Nanobody side chains at the VirB7 interface

The target is the type IV secretion system putative lipoprotein VirB7, from Sphingomonas.

Target sequence: MKRSLLALPIAAMLAGCLSTPPPPPAPYRAIGTEPFWNLLIDEHHITFTQMDGQPVQQPTPRPINGIAGEIYQTPRIHVNIVHSRSCSDGMSDRVYPDTVQVDVDGRRFNGCGGL

Starting nanobody, numbered sequentially along the chain: EVQLVESGGGLVQPGGSLRLSCAASRFISNAKFLYWVRQAPGKGLEWVSEIDGDDGSTKYPDSVKGRFTISRDNAKNTLYLQMNSLRPEDTAVYYCAALYEYRTGGSYYQRMYRGQGTLVTVSS

Here is the predicted structure of the unmutated complex.
């Protein structure tokens, strides 16, 4: 069947792409060191974790996009991410692309993120 | 539930060394981050070391950098803190801590665990 050669390569390529789901996106991560805190933003939850106590978790809202970064606002957690700054955690040689502020239950935390 | 038990604390002279151990009831190879923290008398918790569970990178504040070394032995399920050139200001209760991260239903969840502590006294 001479005409089947033209169809087979195209169908195989498309079938291969359709049969492989994309990997889930990596979560956004931010940290602080004075005091220690950890922030995780995925498609479903924003999670704020400290050395003591239970994590604070809120549903992830649609972010507010601005010129310099993003803002996430929930009832208990507000996150301000600034993309145009180099950021050091002061405890490693790592340089973070983002400066991050997190307000949790009326308390402000500062740190770095984006790695 | 994870249980962490510290050991190896004691009395040591300035300039001496101690090695702290932290035995865990759950595989530390699954922890996202592992930490040592300390609390000096009348002070808050001070972070003194971190090891990233994924890439093994370490972090230290300037107060201990070059003197303290965090390490782990995943086969023994144990976290270590080697403390060298100890000073009187290193006197504290030392705690290990572990941050576990797991994924279910497309979301990430975290849980922090901390042990009961072991006392280190640096004095002449």
């Amino acid at each position: 069947m001479k005409r089947s050669l033209l169809a087979l390569p195209i169908a195989a390529m498309l079938a291969g792409c359709l049969s492989t789901p994309p990997p889930p996106p990596a979560p956004y991560r931010a940290i602080g060191t004075e005091p220690f805190w950890n922030l995780l933003i995925d498609e479903h939850h924003i999670t704020f974790t400290q050395m003591d106590g239970q994590p604070v978790q809120q549903p992830t809202p649609r972010p507010i996009n601005g010129i310099a970064g993003e803002i996430y606002q929930t009832p208990r957690i507000h996150v301000n991410i600034v993309h145009s700054r180099s950021c050091s955690d002061g405890m490693s040689d790592r340089v973070y692309p983002d400066t991050v502020q997190v307000d949790v239950d009326g308390r402000r935390f500062n740190g770095c993120g984006g790695l | 539930e994870v249980q962490l038990v510290e050991s190896g604390g004691g009395l040591v002279q300035p300039g001496g060394s101690l090695r702290l151990s932290c035995a865990a009831s759950r595989f530390i190879s699954n922890a996202k981050f592992l930490y040592w923290v300390r609390q000096a008398p009348g002070k808050g918790l001070e972070w003194v070391s971190e090891i990233d569970g994924d890439d093994g990178s370490t972090k230290y504040p300037d107060s201990v950098k070059g003197r303290f070394t965090i390490s782990r032995d995943n086969a023994k399920n144990t976290l270590y803190l080697q403390m060298n050139s100890l000073r009187p200001e290193d006197t504290a209760v030392y705690y290990c801590a572990a941050l576990y991260e797991y994924r279910t239903g497309g979301s990430y969840y975290q849980r922090m665990y901390r042990g009961q502590g072991t006392l280190v006294t640096v004095s002449s």

Every structure here, and every gain, loss or tie in binding, is a computational estimate rather than a measurement.

Q: In round 1, does E50M in CDR2 make the nanobody a weaker binder?

A: No, predicted binding is about the same. Binder E50 only grazes target F36, while methionine rests against target I31 and F36, and binder D52 gains a salt bridge to target R94. The added contacts bring no clear benefit, so the starting design remains the running best.

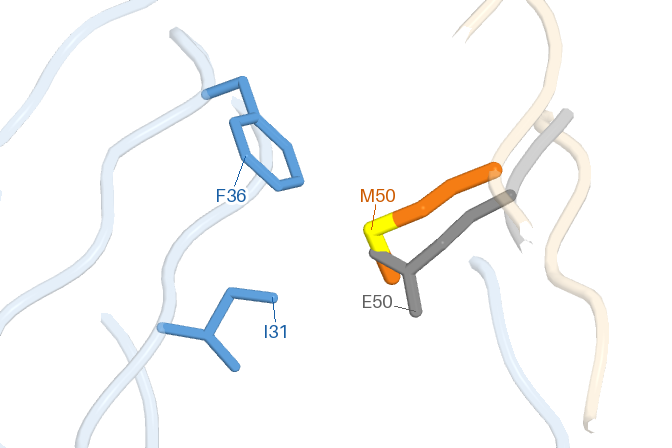
E50M beside target I31 and F36, with the old side chain gray, the new one orange and target residues blue. In every panel, a dashed line is a polar contact in that particular model; the text follows the consensus of the predictions, so the two can differ.

Q: In round 2, how does Y35F in CDR1 affect recognition of the target?

A: Predicted recognition improves. Both rings lie against target F36 and M51, and binder L99 gains contact with target N38. The replacement removes only a hydroxyl, which may be costly to bury among nonpolar neighbours. Y35F is carried forward.

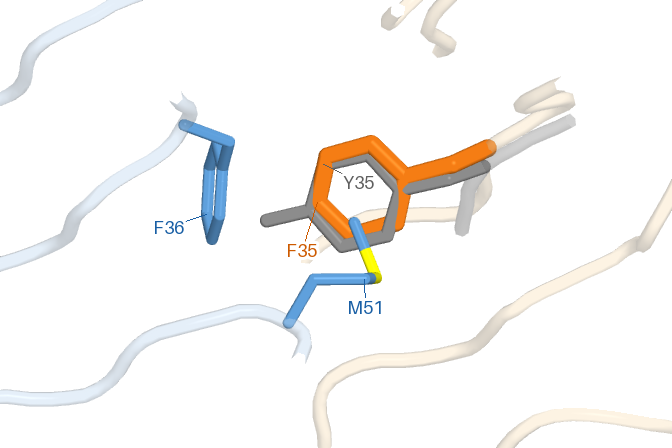
Y35F with target F36 and M51.

Q: In round 3, is E50M together with S57T, both in CDR2, a neutral change?

A: No, it is predicted to be beneficial. Methionine settles against target F36, where glutamate only skims target I31. Threonine keeps serine's hydrogen bond to target R94 and, with its extra methyl group, also presses against that residue. Binder F33 and L45 gain contacts with target I31 and D52 respectively, while binder R103 eases off target P24. The earlier tie for E50M hints that threonine matters, but S57T is never tried alone and the background now includes F35. Both replacements are kept.

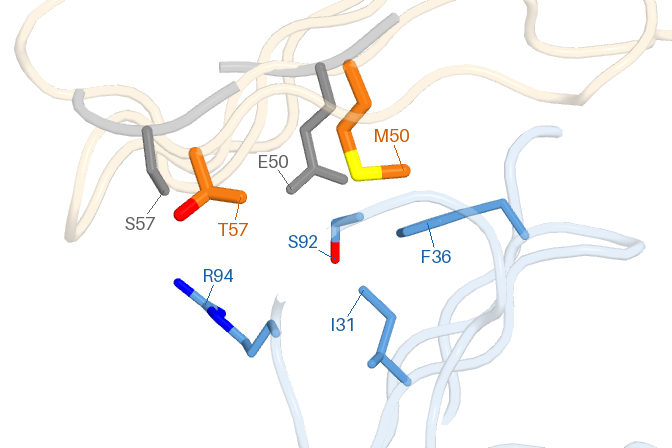
S57T and E50M with target I31, F36, S92 and R94.

Q: In round 4, would a variant with D55T in CDR2 and Q110L in CDR3 bind more weakly than the running best, or more strongly?

A: Far more weakly, the prediction says. Binder D55 forms a salt bridge with target R94, and binder Q110 hydrogen-bonds to target N38 and T49 while touching L40. Threonine lacks the charge and leucine the amide, so either loss could matter. The variant cannot be placed reliably on the target, leaving its contacts unknown. Neither replacement is kept.

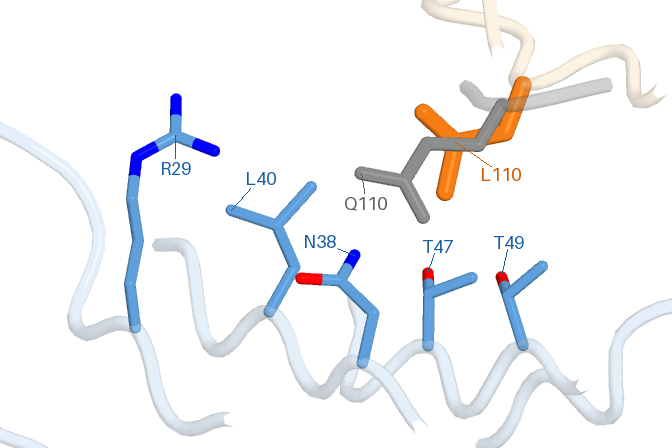
Q110L laid onto the earlier design's pose, with target R29, N38, L40, T47 and T49.

Q: In round 5, does G105H in CDR3 weaken binding?

A: No, computed binding is essentially unchanged. Glycine and histidine alike only brush target H44, so the added ring seems to find little to engage. The running best keeps G105.

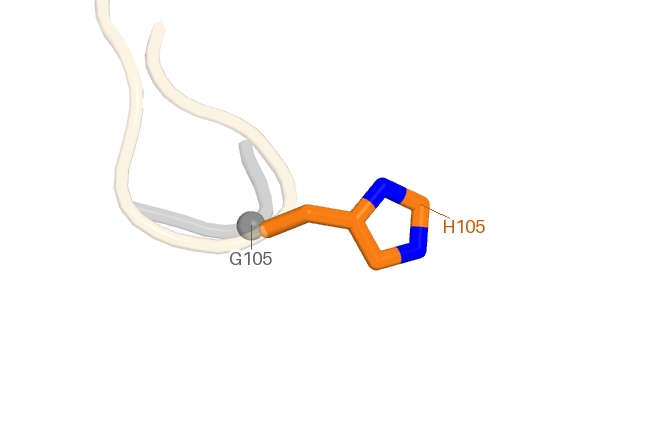
G105H, with no target residue close enough to be drawn.

Q: In round 6, what do G106Y and Q110G in CDR3 do to recognition?

A: Modelled recognition suffers. Tyrosine reaches target P21 and P24, where glycine only skirts D42 and H44. At binder position 110, however, the hydrogen bonds to target N38 and T49 vanish. Among other shifts, binder Y60 and P61 lose their hold on target M91. Losing the glutamine is a plausible cause, though the pair cannot be separated. Both replacements are dropped.

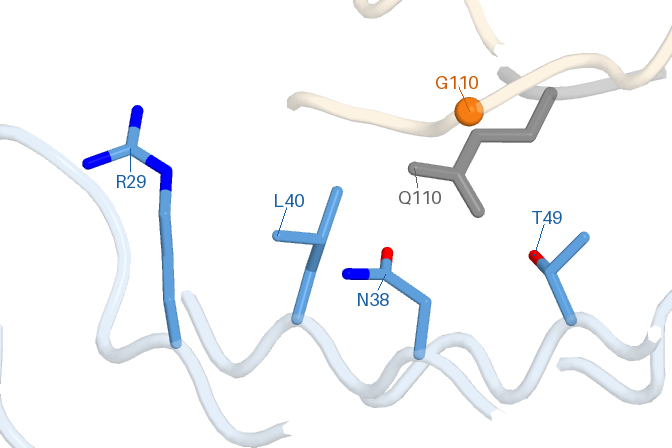
Q110G with target R29, N38, L40 and T49.

Q: In round 7, are D55E and T58S in CDR2 neutral as far as binding goes?

A: Yes, the pair is predicted to be neutral. Glutamate preserves aspartate's salt bridge to target R94 and also lies along it, while serine gives up threonine's faint contact with target M91 and S92. Binder Y60 loses its backbone hydrogen bond to target M91, and binder P61 its contact there, at no evident net cost. The running best stands.

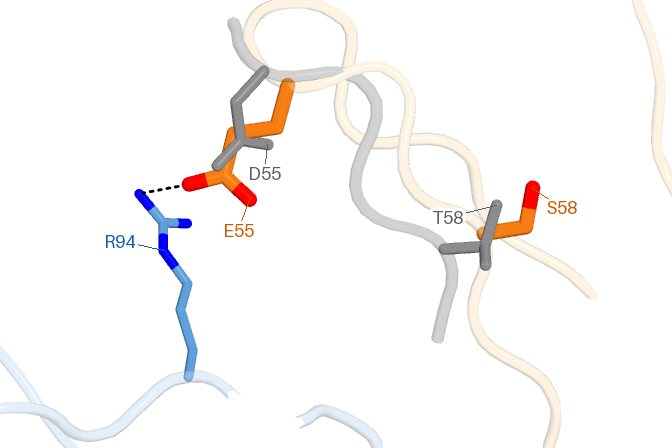
D55E and T58S with target R94.

Q: In round 8, would the CDR2 variant K59W bind more weakly or more strongly than the running best?

A: More strongly, by prediction. Lysine lies along target D89, M91 and S92, with a salt bridge to D89 and a hydrogen bond to Y96. Tryptophan instead hydrogen-bonds to target D89 and S92 and spreads across M91, S92 and R94. Its broad, rigid ring probably fits this loop well enough to outweigh the lost charge pair. K59W is carried forward.

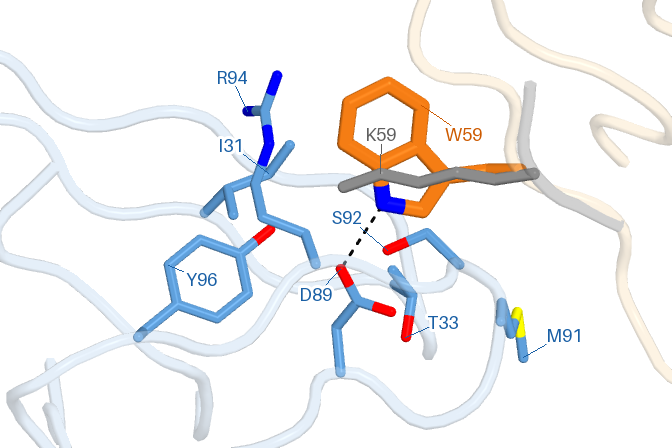
K59W with target I31, T33, D89, M91, S92, R94 and Y96.

Q: In round 9, do M50I in CDR2 and Y108W in CDR3 make a weaker binder?

A: No, predicted binding holds level. Isoleucine meets target F36 as methionine does. Tryptophan keeps tyrosine's contacts with target P27 and D42, including the backbone hydrogen bond, but loses L40, while binder R103 regains target P24. Similar chemistry appears to do a similar job at both sites. Neither replacement is adopted.

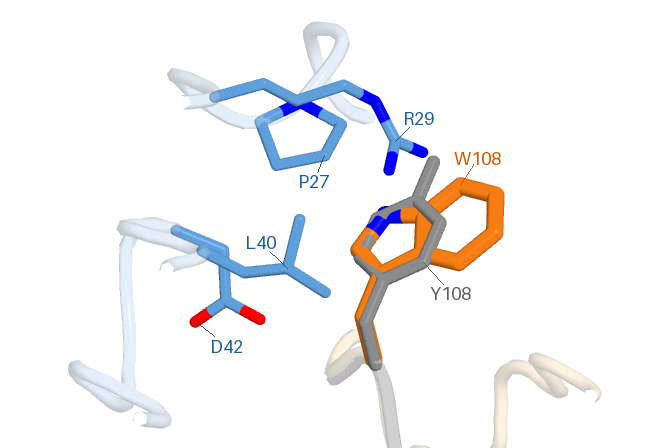
Y108W with target P27, R29, L40 and D42.

Q: In round 10, how do W59N in CDR2 and Y108Q in CDR3 affect recognition?

A: Predicted recognition suffers greatly. Of tryptophan's partners, asparagine retains only target M91, which binder Y60 and P61 release. Glutamine keeps target P27 and the backbone bond to D42 and adds a hydrogen bond to R29, but loses tyrosine's close fit against L40 and D42. Smaller polar groups probably cannot replace the aromatic surface, though each site's share is unknown. The pair is discarded.

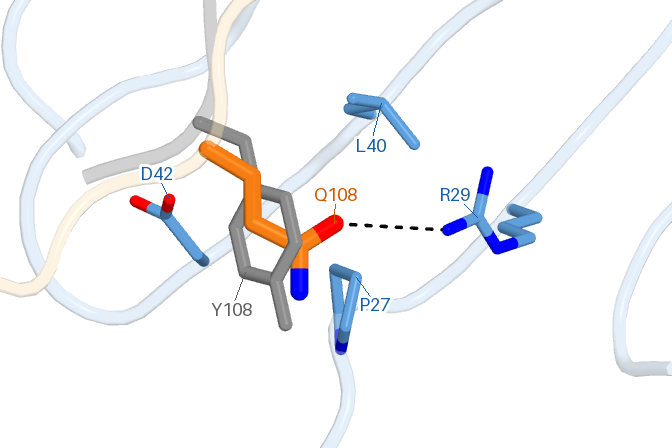
Y108Q with target P27, R29, L40 and D42.

Q: In round 11, is S107D in CDR3 a neutral change?

A: Yes, it is computed to be neutral. Both side chains touch target H44, and the hydrogen bond moves from target H45 to H44. Aspartate also puts a negative charge near target D42, with no apparent net penalty. Binder S107 stays.

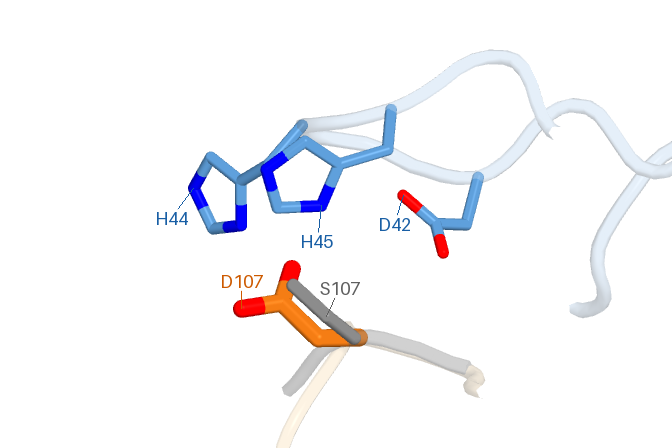
S107D with target D42, H44 and H45.

Q: In round 12, would the CDR3 variant Y109R bind more weakly or more strongly?

A: Probably neither; the predictions are roughly equal. Tyrosine leans on target Q57, whereas arginine finds no lasting partner. New hydrogen bonds, from binder S107 to target D42 and from the binder Y108 backbone to target Q57, may compensate. The running best keeps Y109.

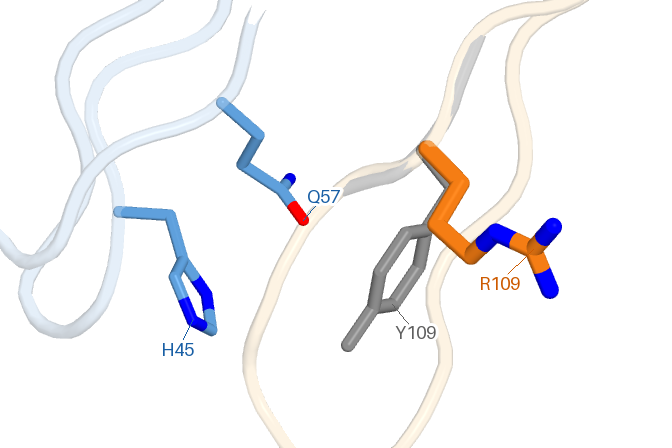
Y109R with target H45 and Q57.

Q: In round 13, do K32V in CDR1 and T58L in CDR2 weaken binding?

A: No, modelled binding is much the same. Valine removes a positive charge near target R29 but makes no contact of its own, and leucine, like threonine, hardly reaches target M91 and S92. Binder W59 loses its hydrogen bond to target S92. Any relief from repulsion seems small or offset, and neither replacement is kept.

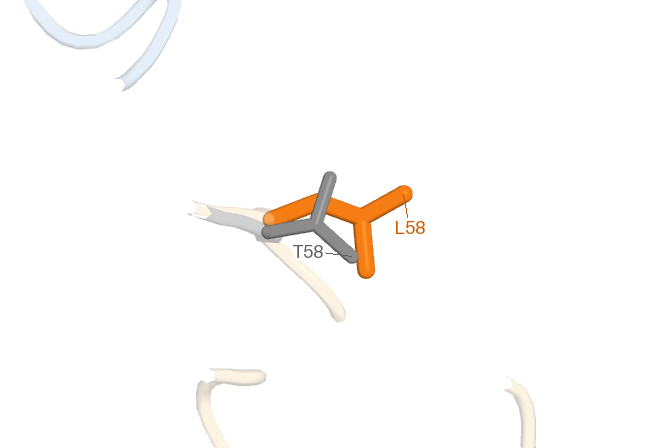
T58L, with no target residue near enough to be drawn.

Q: In round 14, what effect do L99Y and Q110Y in CDR3 have on recognition?

A: Recognition is predicted to suffer. At binder position 99, leucine's contact with target N38 becomes a hydrogen bond. At 110, tyrosine rests on target T47 and forfeits glutamine's bonds to N38 and T49. That loss is a likely contributor, although L99Y could also hurt. Both are set aside.

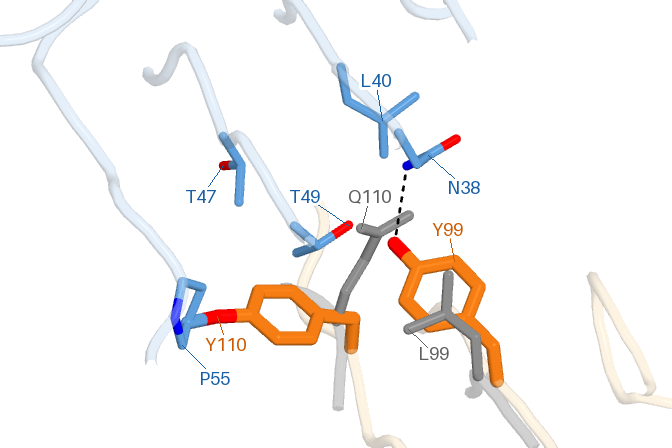
Q110Y and L99Y with target N38, L40, T47, T49 and P55.

Q: In round 15, is G106H in CDR3 neutral for binding?

A: Yes, by prediction. Where glycine only grazes target H44, histidine contacts target P24 and E43 and hydrogen-bonds to E43. Binder S107 meanwhile loses its bond to target H45, so the changes may cancel. Binder G106 stays.

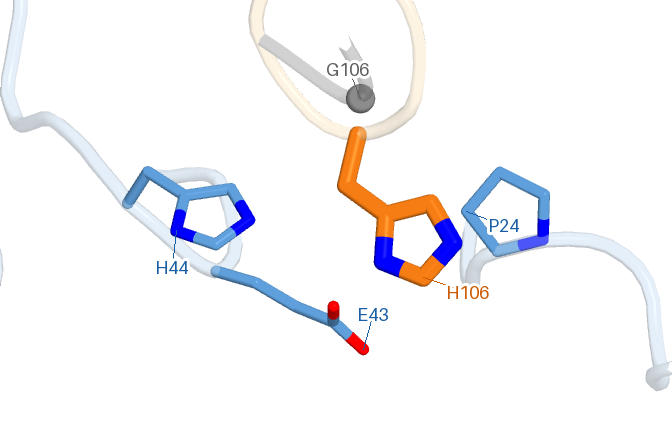
G106H with target P24, E43 and H44.

Q: In round 16, would the CDR1 variant F35Y bind more weakly than the running best, or more strongly?

A: It is expected to bind more weakly. Either ring sits against target F36 and M51, but with tyrosine back, binder F33 loses contact with target I31. This mirrors round 2 and supports the inference that a hydroxyl suits this nonpolar patch poorly. Binder F35 is retained.

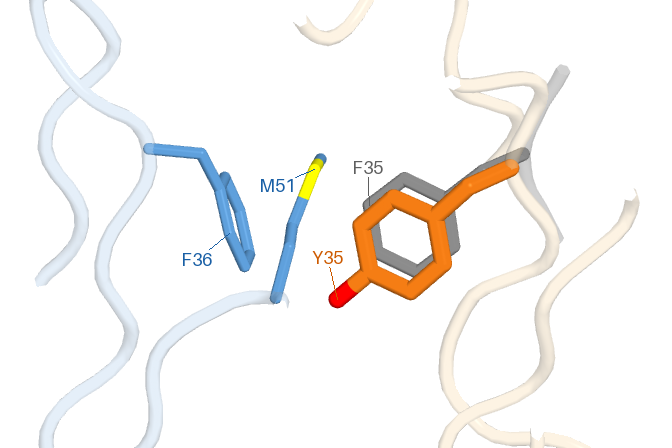
F35Y with target F36 and M51.

Q: In round 17, does E101D in CDR3 make a weaker binder?

A: No, predicted binding is about unchanged. The shorter acid still forms the salt bridge with target R29, suggesting that either length serves. Binder K32, R103 and S107 gain contacts with target R29, P24 and D42 respectively, without clear benefit. The running best keeps E101.

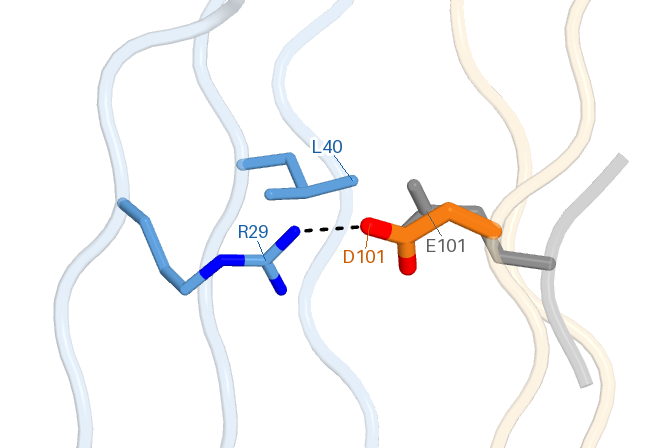
E101D with target R29 and L40.

Q: In round 18, how does R103L in CDR3 affect recognition?

A: Computed recognition looks essentially the same. Leucine sits against target P24, which arginine only brushes, and binder S107 gains a hydrogen bond to target D42. Closer contact with this proline seems to be worth little. R103L is not kept.

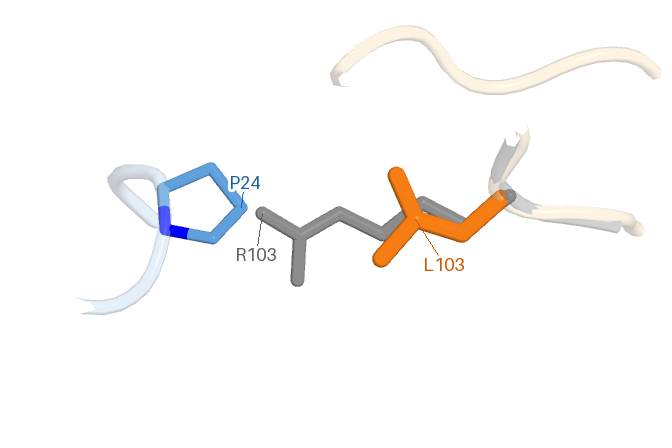
R103L with target P24.

Q: In round 19, is Q110W in CDR3 a neutral change?

A: No, it is predicted to be highly detrimental. Tryptophan touches target N38, L39, L40 and T49 but loses glutamine's hydrogen bonds to N38 and T49. Binder F33, S107 and M112 also lose interactions with target I31, H45 and M51 respectively, as though the bulk unsettles the wider interface. This replacement isolates position 110, and the missing amide would also fit the setbacks involving leucine, glycine and tyrosine there. Binder Q110 stays.

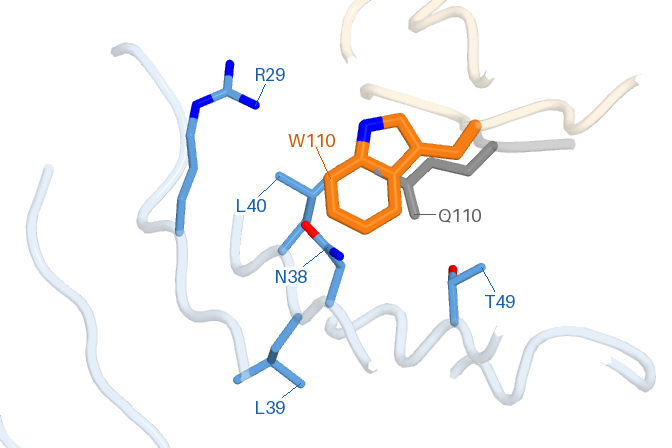
Q110W with target R29, N38, L39, L40 and T49.

The overall best carries Y35F, E50M, S57T and K59W, and is predicted to bind far better than the starting design, with a confidently modelled interface.

Final sequence: EVQLVESGGGLVQPGGSLRLSCAASRFISNAKFLFWVRQAPGKGLEWVSMIDGDDGTTWYPDSVKGRFTISRDNAKNTLYLQMNSLRPEDTAVYYCAALYEYRTGGSYYQRMYRGQGTLVTVSS

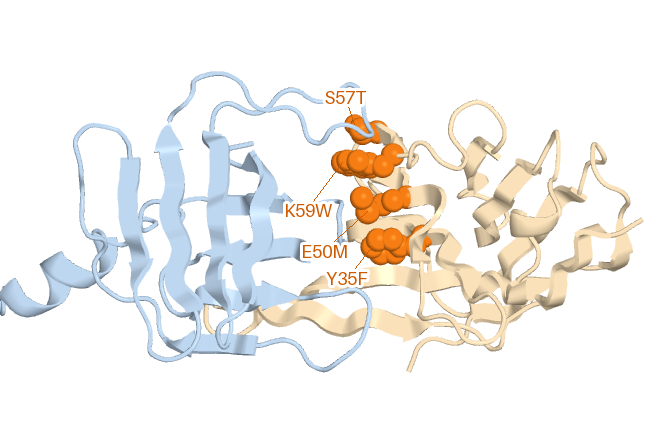
The whole final complex, with the target pale blue, the binder pale orange and side chains that differ from the start as orange spheres.

Against target F36 and M51, the predictions favor a nonpolar binder surface, with phenylalanine at 35 and methionine or isoleucine at 50. Along the target loop from D89 to R94, they favor tryptophan at binder position 59, in a design where threonine at 57 and acids at 52 and 55 engage target R94. In CDR3, they favor glutamine at 110 to hydrogen-bond with target N38 and T49. The leading designs also keep an aromatic ring at 108 against target P27 and an acid at 101 opposite target R29.

The replacements tried at binder positions 32, 58, 103, 105, 106, 107 and 109 bring no predicted gain, even when they add contacts. The predictions argue against a hydroxyl on the ring at 35, against exchanging the aromatics at 59 and 108 together for smaller polar residues, and, most consistently, against giving up glutamine at 110.